Sequence changes in a nanobody modelled against the RelE toxin of a Parcubacteria group bacterium

The target was the addiction module toxin RelE from Parcubacteria group, and the binder was a nanobody; residues of both are numbered sequentially along the chains shown.

Target sequence: MTLWHIEFSEEAENDVESLDKAIRKRVFNTLERLETHFDDMVPMPLGGLWKGFFKLRVGDWRIIHKVRTIENVLMIHYIDRGDKIYKRKK

Starting nanobody, the first incumbent: QVQLVESGGGLVQPRGSLRLSCAASGFTDHIFRESWYRQAPGKEREMVSTIFYFSGRTNYSDSVKGRFTISRDNAKNTVYLHMNSLKPEDTAVYYCNALTGGGSPWGQGTQVTVSS

In silico complex, binder last:
Amino acid sequence: MTLWHIEFSEEAENDVESLDKAIRKRVFNTLERLETHFDDMVPMPLGGLWKGFFKLRVGDWRIIHKVRTIENVLMIHYIDRGDKIYKRKK
Amino acid sequence: QVQLVESGGGLVQPRGSLRLSCAASGFTDHIFRESWYRQAPGKEREMVSTIFYFSGRTNYSDSVKGRFTISRDNAKNTVYLHMNSLKPEDTAVYYCNALTGGGSPWGQGTQVTVSS
């Protein structure tokens, strides 16, 4: 079992800060599950301009992340509503 | 913003015990995870232990498993590191870190010295 470690980008930090409390808790529960069960989860890769990134769904919200395999880091890039997330600057 | 203040470091004999504290203040409800790190002279900072804010789940580096215990007192917004069976190689400055929505603040560090 590989030990994975979540980090937040500056943008993801700001996204987390702006979430209401109920959504933030759900996002955090999903992120903890990602960190602890990453090897067991089915990846959802993105294509096009987002090639190399992955997503998780939390209700109407999406978490965009990238895997840094050498460091065993799961970098959280963005957390936003699904209709807005792909308009963010990569 | 979250501010972190460590305390409880000191000089201790081998096989002794210490309890470090990390008091958090400010807007603490967007903390995802709190962690202890340490840095020995001439070495890079390394993770020691982590606790998740909501679940209370914990993780430990292999070098401290079975000897150190991380815990959280929600009433005091304080994370503890209970260090037992201390060894000279545990000598380091110990730092508290939080991963939060507003940033990833660090405390100032607290020195732990285990006499050889």
């Amino acid at each position: 079992m590989t030990l994975w470690h979540i980090e937040f980008s500056e943008e993801a930090e700001n996204d987390v800060e702006s979430l209401d409390k109920a959504i933030r808790k759900r996002v955090f529960n999903t992120l903890e599950r990602l960190e602890t069960h990453f090897d067991d989860m089915v990846p959802m890769p993105l294509g096009g301009l987002w090639k190399g990134f992955f997503k998780l769904r939390v209700g109407d919200w999406r978490i965009i992340h990238k895997v840094r395999t050498i460091e065993n880091v799961l970098m959280i890039h963005y957390i936003d509503r699904g209709d807005k997330i792909y308009k963010r600057k990569k | 913003q979250v501010q972190l203040v460590e305390s409880g470091g000191g000089l201790v004999q081998p096989r002794g015990s210490l309890r470090l504290s990390c008091a958090a203040s400010g807007f603490t409800d967007h903390i995802f995870r709190e962690s202890w790190y340490r840095q020995a002279p001439g070495k890079e900072r390394e993770m020691v232990s982590t606790i998740f804010y909501f679940s209370g789940r914990t993780n430990y580096s292999d070098s401290v498993k079975g000897r150190f215990t991380i815990s959280r007192d929600n009433a005091k917004n304080t994370v503890y590191l209970h260090m037992n069976s201390l060894k000279p190689e545990d000598t380091a400055v110990y730092y508290c870190n939080a991963l939060t929505g507003g940033g990833s603040p660090w405390g100032q560090g607290t020195q732990v010295t285990v006499s050889s």

The structures were computed, and the effect of each sequence change was likewise inferred from a model's view of the interface, not measured in an experiment.

1. The first design changed phenylalanine 32 to arginine, in the first binding loop (CDR1) of the nanobody. The change was predicted to be strongly destabilizing for binding, and the incumbent was kept. In the incumbent, Phe32 lay against the target's Ile6, Phe8, Phe28, Leu31 and Glu32, a largely hydrophobic surface formed by a strand and a helix. The modelled arginine had no settled position, so no replacement contacts could be read from it. A likely reason is that a charged, flexible side chain is a poor substitute for an aromatic ring on so greasy a surface, even with acidic residues at its edge.

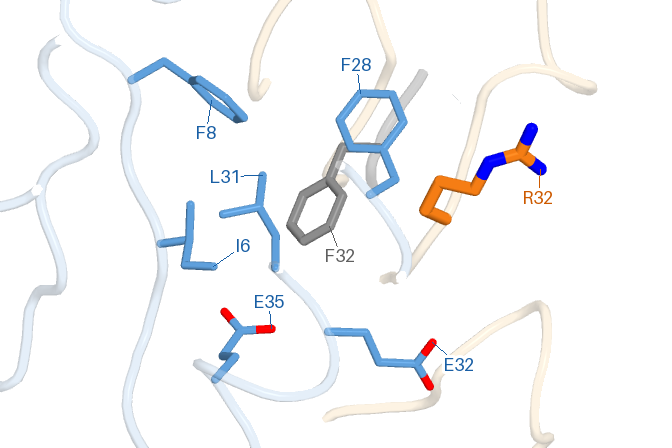
Close-up of phenylalanine 32 to arginine, with the old side chain in gray, the new one in orange and the target's Ile6, Phe8, Phe28, Leu31, Glu32 and Glu35 in blue. In every panel, a dashed line is a polar contact in that particular model; only those that persist from model to model count as bonds in the text.

2. The second design changed phenylalanine 32 to tryptophan. The thing to know about this change is that it was predicted to weaken the interaction with the target, though less severely than arginine had; the incumbent stayed in place. The contacts alone do not explain this. Trp32 still touched all five target residues that Phe32 had touched, reached Glu35 as well, and formed a hydrogen bond to the backbone of the target's Phe28. Elsewhere, the binder's Met47 came to rest on the target's Leu3. The larger ring system may simply have fitted less comfortably than phenylalanine, but that is only an inference from size.

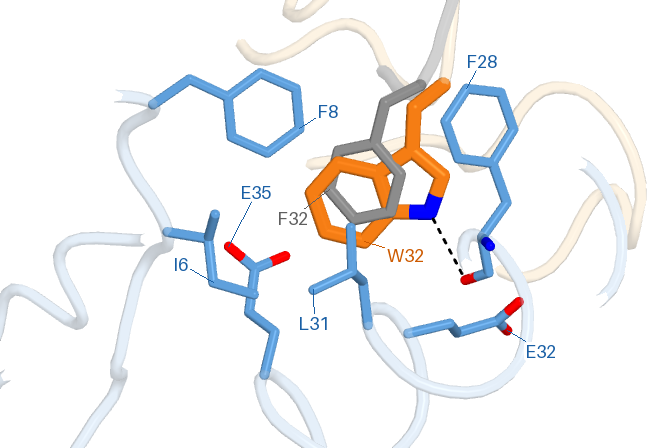
Close-up of phenylalanine 32 to tryptophan, with the target's Ile6, Phe8, Phe28, Leu31, Glu32 and Glu35.

3. The third design changed leucine 99 to valine, in the third binding loop (CDR3). Relative to the incumbent, it was predicted to be a poorer binder of the target, and it was not carried forward. Leu99 had packed against the target's Ile6 and Phe8, two hydrophobic residues on a strand. Val99 kept only the contact with Phe8. Valine is also hydrophobic but shorter, so the lost reach to Ile6 probably accounts for at least part of the decline.

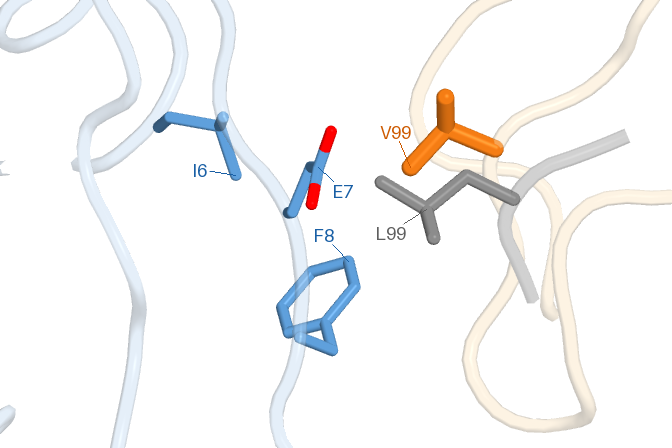
Close-up of leucine 99 to valine, with the target's Ile6, Glu7 and Phe8.

4. The fourth design returned to position 32 and changed phenylalanine 32 to serine. This was modelled as strongly destabilizing for binding, and the incumbent remained unchanged. Serine is small and polar, and its modelled side chain had no reliable placement against the target. The broad contact that Phe32 had made with Ile6, Phe8, Phe28, Leu31 and Glu32 was therefore not visibly replaced. The probable cause is the loss of hydrophobic bulk, which a small hydroxyl-bearing side chain cannot supply.

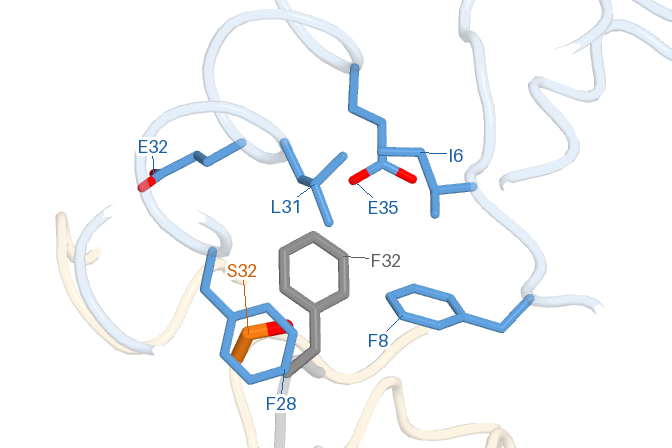
Close-up of phenylalanine 32 to serine, with the target's Ile6, Phe8, Phe28, Leu31, Glu32 and Glu35.

5. The fifth design changed arginine 57 to glycine, at the far end of the second binding loop (CDR2). The change was predicted to strengthen the interaction with the target, and this design became the new incumbent. The contacts do not show why. Arg57 had formed a hydrogen bond to the target's Thr36, near the end of a helix, whereas Gly57 had no side chain to replace it and came only marginally close to Glu32. The hydrogen bond was evidently not essential in the model. One possibility is that holding a long, flexible arginine in place had cost more than its single contact returned.

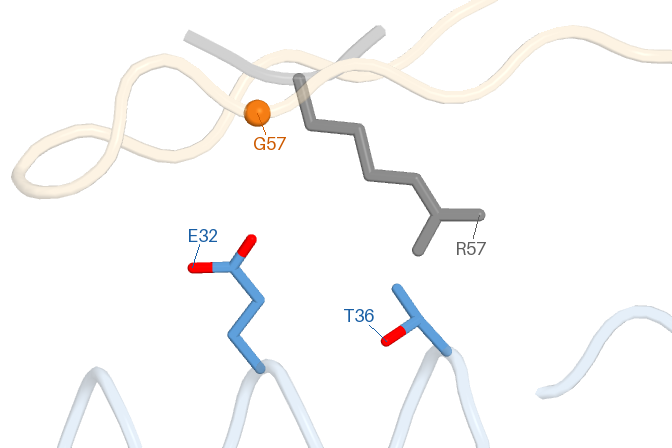
Close-up of arginine 57 to glycine, with the target's Glu32 and Thr36.

6. The sixth design changed glycine 101 to tyrosine, in the third loop. Relative to the incumbent, this made the binder a much poorer one by prediction, and the change was dropped. Gly101 had sat close to the target's Glu13, Asn14, Val16 and Glu17 without making substantial contact. Tyr101 made many contacts, lying against Phe8, Glu13, Val16, Glu17, Arg24 and Phe28 and hydrogen bonding to Arg24. At the same time, the binder's His30 lost its packing on Glu17 and Arg24. The bulky ring probably crowded a place that had suited glycine, so that its new contacts came at the expense of the existing arrangement.

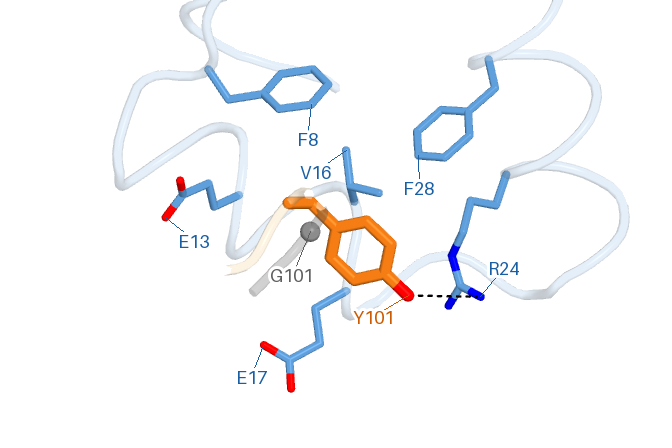
Close-up of glycine 101 to tyrosine, with the target's Phe8, Glu13, Val16, Glu17, Arg24 and Phe28.

7. The seventh design changed threonine 100 to serine, next to Leu99 in the third loop. It was predicted to be roughly neutral for binding, and the incumbent was retained. Thr100 had only grazed the target's Phe8 and Glu13, and Ser100 did the same. Both side chains are small and carry a hydroxyl group, so removing one methyl group from a residue with so little contact would be expected to matter little.

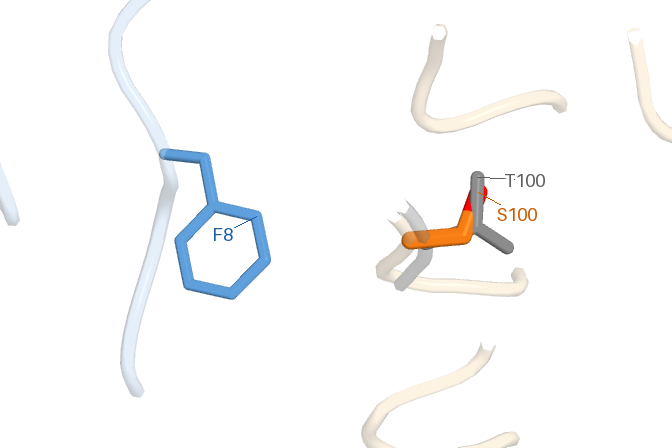
Close-up of threonine 100 to serine, with the target's Phe8.

8. The eighth design changed histidine 30 to leucine, in the first loop. The change was predicted to leave the interaction with the target more or less alone, and it was not adopted. His30 had packed against the target's Glu17 and Arg24, and Leu30 packed against the same two residues. The likely explanation is that both side chains have enough bulk to cover this spot, and that in this incumbent the ring of histidine offered no clear advantage over leucine.

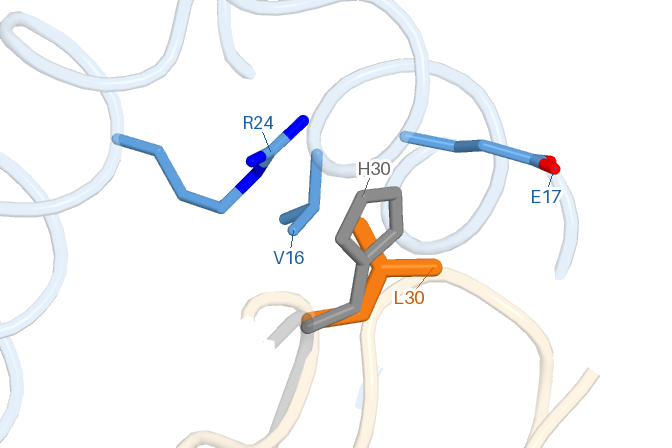
Close-up of histidine 30 to leucine, with the target's Val16, Glu17 and Arg24.

9. The ninth design combined two changes, arginine 33 to phenylalanine in the first loop and glycine 102 to tyrosine in the third. Relative to the incumbent, the pair was predicted to give a far poorer binder of the target, and neither change was kept. Arg33 had formed a salt bridge with the target's Glu35, packed on that residue, and hydrogen bonded to the backbone of Ile6. Phe33 packed only on His5. Tyr102 gained packing on Glu17, and the binder's Tyr37 gained a hydrogen bond to His5, while His30 lost its contact with Glu17. An uncharged ring cannot replace a salt bridge, which probably contributed, but the share due to each change cannot be separated.

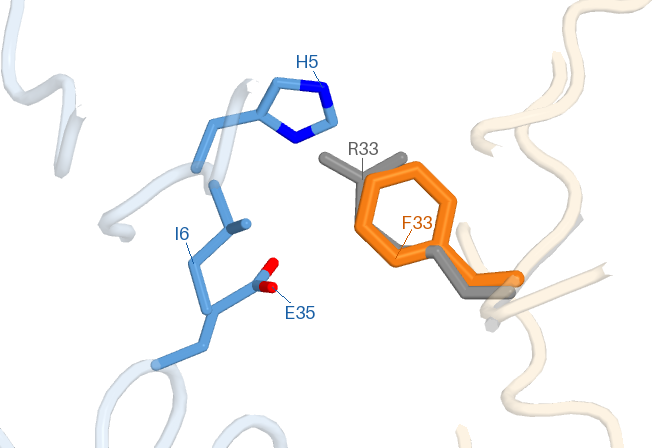
Close-up of arginine 33 to phenylalanine, with the target's His5, Ile6 and Glu35.

10. The tenth design changed phenylalanine 32 to tyrosine. It was predicted to be about neutral for binding, so the incumbent stood. Tyr32 retained the packing of Phe32 on Ile6, Phe8, Phe28, Leu31 and Glu32. It added hydrogen bonds to the backbone of Leu31 and Glu32 and to the side chain of Glu35, and the binder's Ser104 gained one to Glu13. These additions brought no clear predicted benefit. A plausible reading is that the shared aromatic ring does most of the work here, and that the cost of burying a polar hydroxyl group offset the new hydrogen bonds.

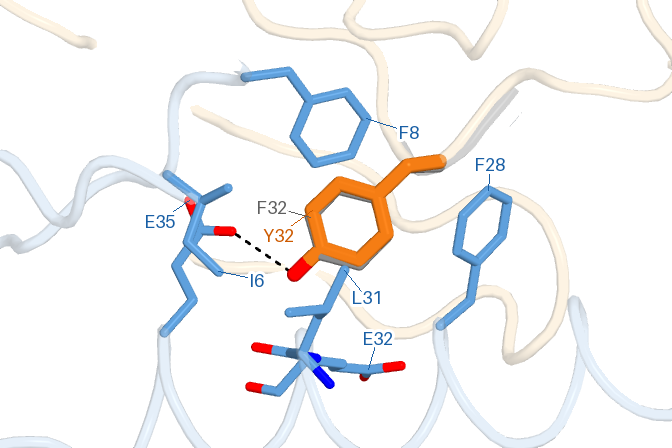
Close-up of phenylalanine 32 to tyrosine, with the target's Ile6, Phe8, Phe28, Leu31, Glu32 and Glu35.

11. The eleventh design joined phenylalanine 52 to histidine, in the second loop, with leucine 99 to tyrosine, in the third. Together the changes were predicted to weaken the interaction with the target greatly, and the incumbent was left as it was. Phe52 had packed on the helix residues Glu32, Glu35 and Thr36; His52 kept packing on Glu32 only and hydrogen bonded to Glu35. Tyr99 lost the contact with Ile6 that Leu99 had made, while staying against Glu7 and Phe8 and hydrogen bonding to the backbone of Phe8. The backbone of the binder's Asp29 also gained a hydrogen bond to Arg24. Reduced packing at both positions may explain the decline, but the design does not show which change mattered more.

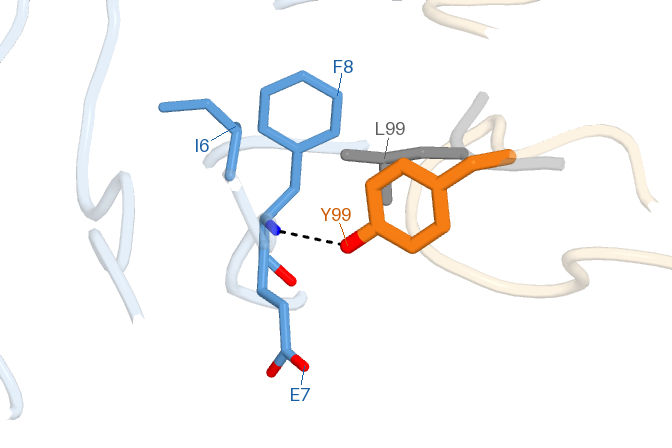
Close-up of leucine 99 to tyrosine, with the target's Ile6, Glu7 and Phe8.

12. The twelfth design paired phenylalanine 52 to arginine with glycine 101 to lysine. Relative to the incumbent, it was a far poorer binder in the model's estimate, and both changes were discarded. Neither new side chain had a dependable modelled position, so the packing of Phe52 on Glu32, Glu35 and Thr36 had no visible successor. Opposite charges on the target evidently did not suffice to anchor these two residues. Loss of the aromatic ring is a reasonable suspect, though the effect cannot be divided between the two positions.

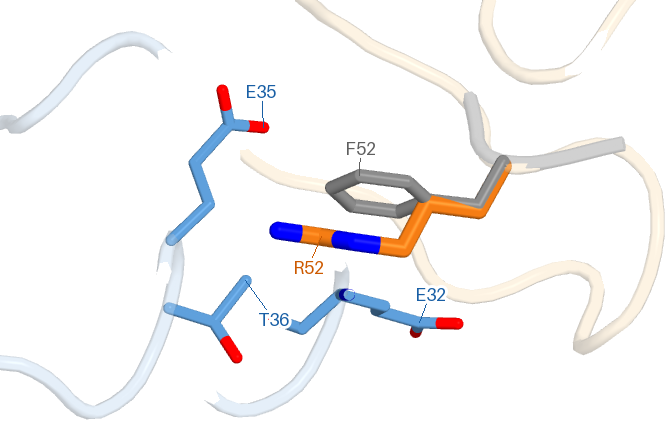
Close-up of phenylalanine 52 to arginine, with the variant laid onto the earlier design's pose and the target's Glu32, Glu35 and Thr36 shown.

13. The thirteenth design changed serine 104 to arginine, late in the third loop. This was predicted to be severely destabilizing for binding, and the incumbent was kept. Ser104 had only skirted the target's Glu13. Arg104 formed salt bridges with Glu10, Glu13 and Glu17, packed on Glu13 and hydrogen bonded to Asn14. On contacts alone this looks favorable, but the modelled binder also shifted its position on the target. The large charged side chain may have gained its partners only by disturbing the rest of the interface.

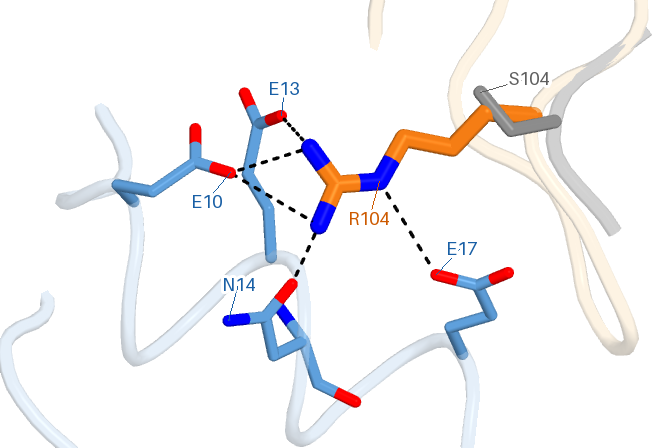
Close-up of serine 104 to arginine, with the old binder laid onto the new pose and the target's Glu10, Glu13, Asn14 and Glu17 shown.

14. The fourteenth design changed phenylalanine 52 to glutamate. The change was predicted to weaken the interaction with the target markedly, and it went no further. Glu52 still packed on the target's Glu32, but its negative charge lay close to those of both Glu32 and Glu35, and the contact with Thr36 was gone. The binder's Arg33 gained a salt bridge with Glu7, and the backbone of Ser55 gained a hydrogen bond to Glu32. Repulsion between like charges, in place of aromatic packing, is the most probable reason for the decline.

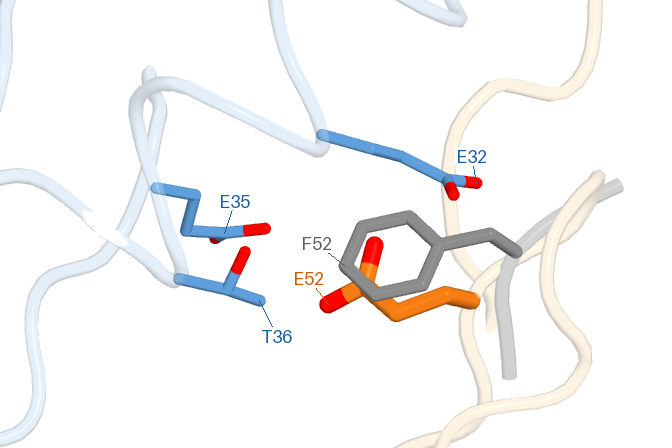
Close-up of phenylalanine 52 to glutamate, with the target's Glu32, Glu35 and Thr36.

15. The fifteenth design changed phenylalanine 52 to tyrosine. Relative to the incumbent, this was predicted to make a better binder of the target, and it became the new incumbent. Tyr52 kept all the packing of Phe52 on Glu32, Glu35 and Thr36 and added a hydrogen bond to Glu35. The improvement probably reflects an aromatic ring retained together with a polar group that suits an acidic neighbor.

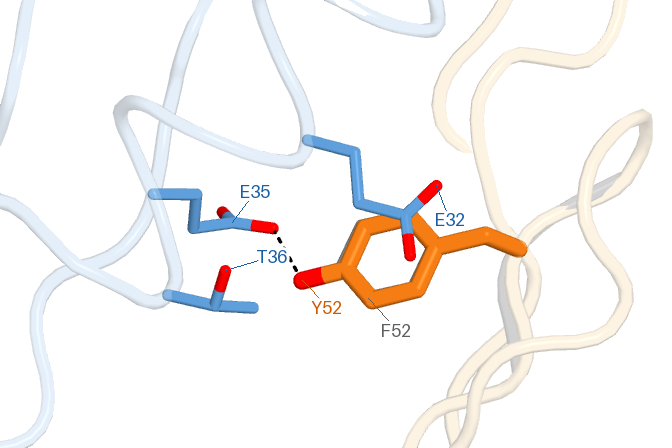
Close-up of phenylalanine 52 to tyrosine, with the target's Glu32, Glu35 and Thr36.

16. The sixteenth design combined phenylalanine 54 to valine, in the second loop, with glycine 102 to arginine, in the third. The pair was predicted to be stabilizing for binding, and both changes were carried forward in a new incumbent. Val54 packed on the target's Lys25 and Phe28, as Phe54 had. Gly102 had barely approached Glu13 and Glu17, whereas Arg102 packed on Glu17 and formed a salt bridge with it. The binder's His30 also gained a hydrogen bond to Arg24. The new pairing of opposite charges is a plausible source of the gain, but the two changes were not tested apart.

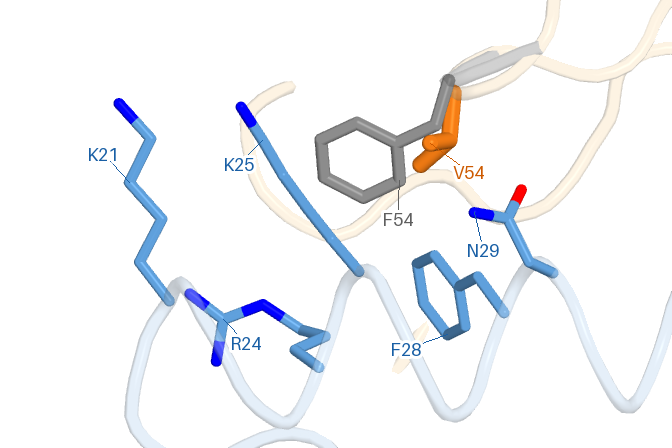
Close-up of phenylalanine 54 to valine, with the target's Lys21, Arg24, Lys25, Phe28 and Asn29.

17. The seventeenth design changed threonine 100 to leucine. The thing to know about it is that it was predicted to weaken the interaction with the target, and the incumbent was not replaced. Leu100 came only slightly near Phe8, so its added hydrophobic bulk found no real partner. Around it, Arg102 gained packing and a salt bridge with Glu13 and a hydrogen bond to Asn14, but His30 lost its packing on Glu17 and Phe32 its contact with Phe8. The larger side chain may have disturbed its neighbors, at a cost that the new polar contacts did not repay.

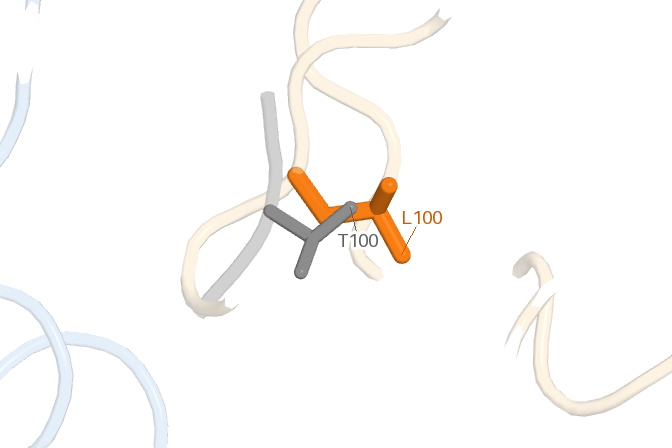
Close-up of threonine 100 to leucine, where no target residue is close enough to be drawn.

The last incumbent, from the sixteenth design, was the best overall and was predicted to bind far better than the starting nanobody. It carries four changes: arginine 57 to glycine, phenylalanine 52 to tyrosine, phenylalanine 54 to valine and glycine 102 to arginine.

Final nanobody sequence: QVQLVESGGGLVQPRGSLRLSCAASGFTDHIFRESWYRQAPGKEREMVSTIYYVSGGTNYSDSVKGRFTISRDNAKNTVYLHMNSLKPEDTAVYYCNALTGRGSPWGQGTQVTVSS

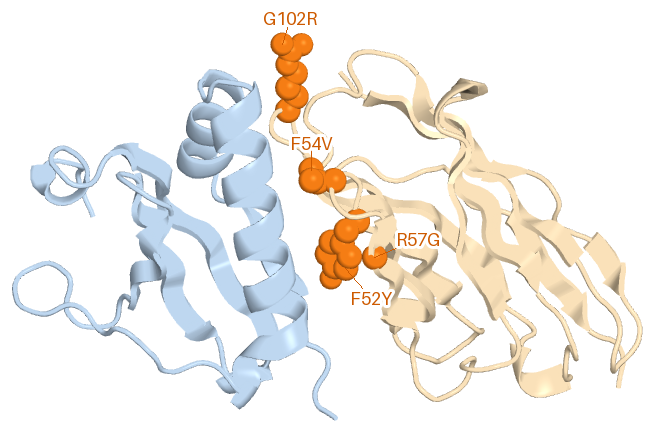
The whole final complex, with the target in pale blue, the binder in pale orange and the side chains that differ from the start as orange spheres.

For this target, the predictions favor an aromatic residue at binder position 32, over the hydrophobic patch of Ile6, Phe8, Phe28 and Leu31. Phenylalanine and tyrosine were nearly equivalent there, tryptophan was worse, and arginine and serine were much worse. Position 52, facing Glu32, Glu35 and Thr36, is expected to want an aromatic ring with a hydroxyl group. Glutamate should be avoided there; histidine and arginine also appeared in much poorer designs, but each came with a second change.

At position 99, leucine is favored for its reach to both Ile6 and Phe8; valine fell short, and tyrosine was tried only in a pair. Arg33 is worth keeping for its salt bridge with Glu35, although its replacement was likewise never tested alone. Position 30 accepts histidine or leucine, position 54 appears to tolerate valine, and position 57 does not need arginine.

The acidic residues Glu13 and Glu17 invite a positive charge, but placement appears decisive. Arginine at position 102 accompanied a predicted gain, with its own share unproven, while arginine at 104 was strongly unfavorable despite several salt bridges. In the rest of the third loop, the predictions favor small residues: glycine at 101 rather than tyrosine, and threonine or serine at 100 rather than leucine. The broader lesson is that added contacts did not guarantee a better prediction, especially when a new side chain displaced neighbors that were already well placed.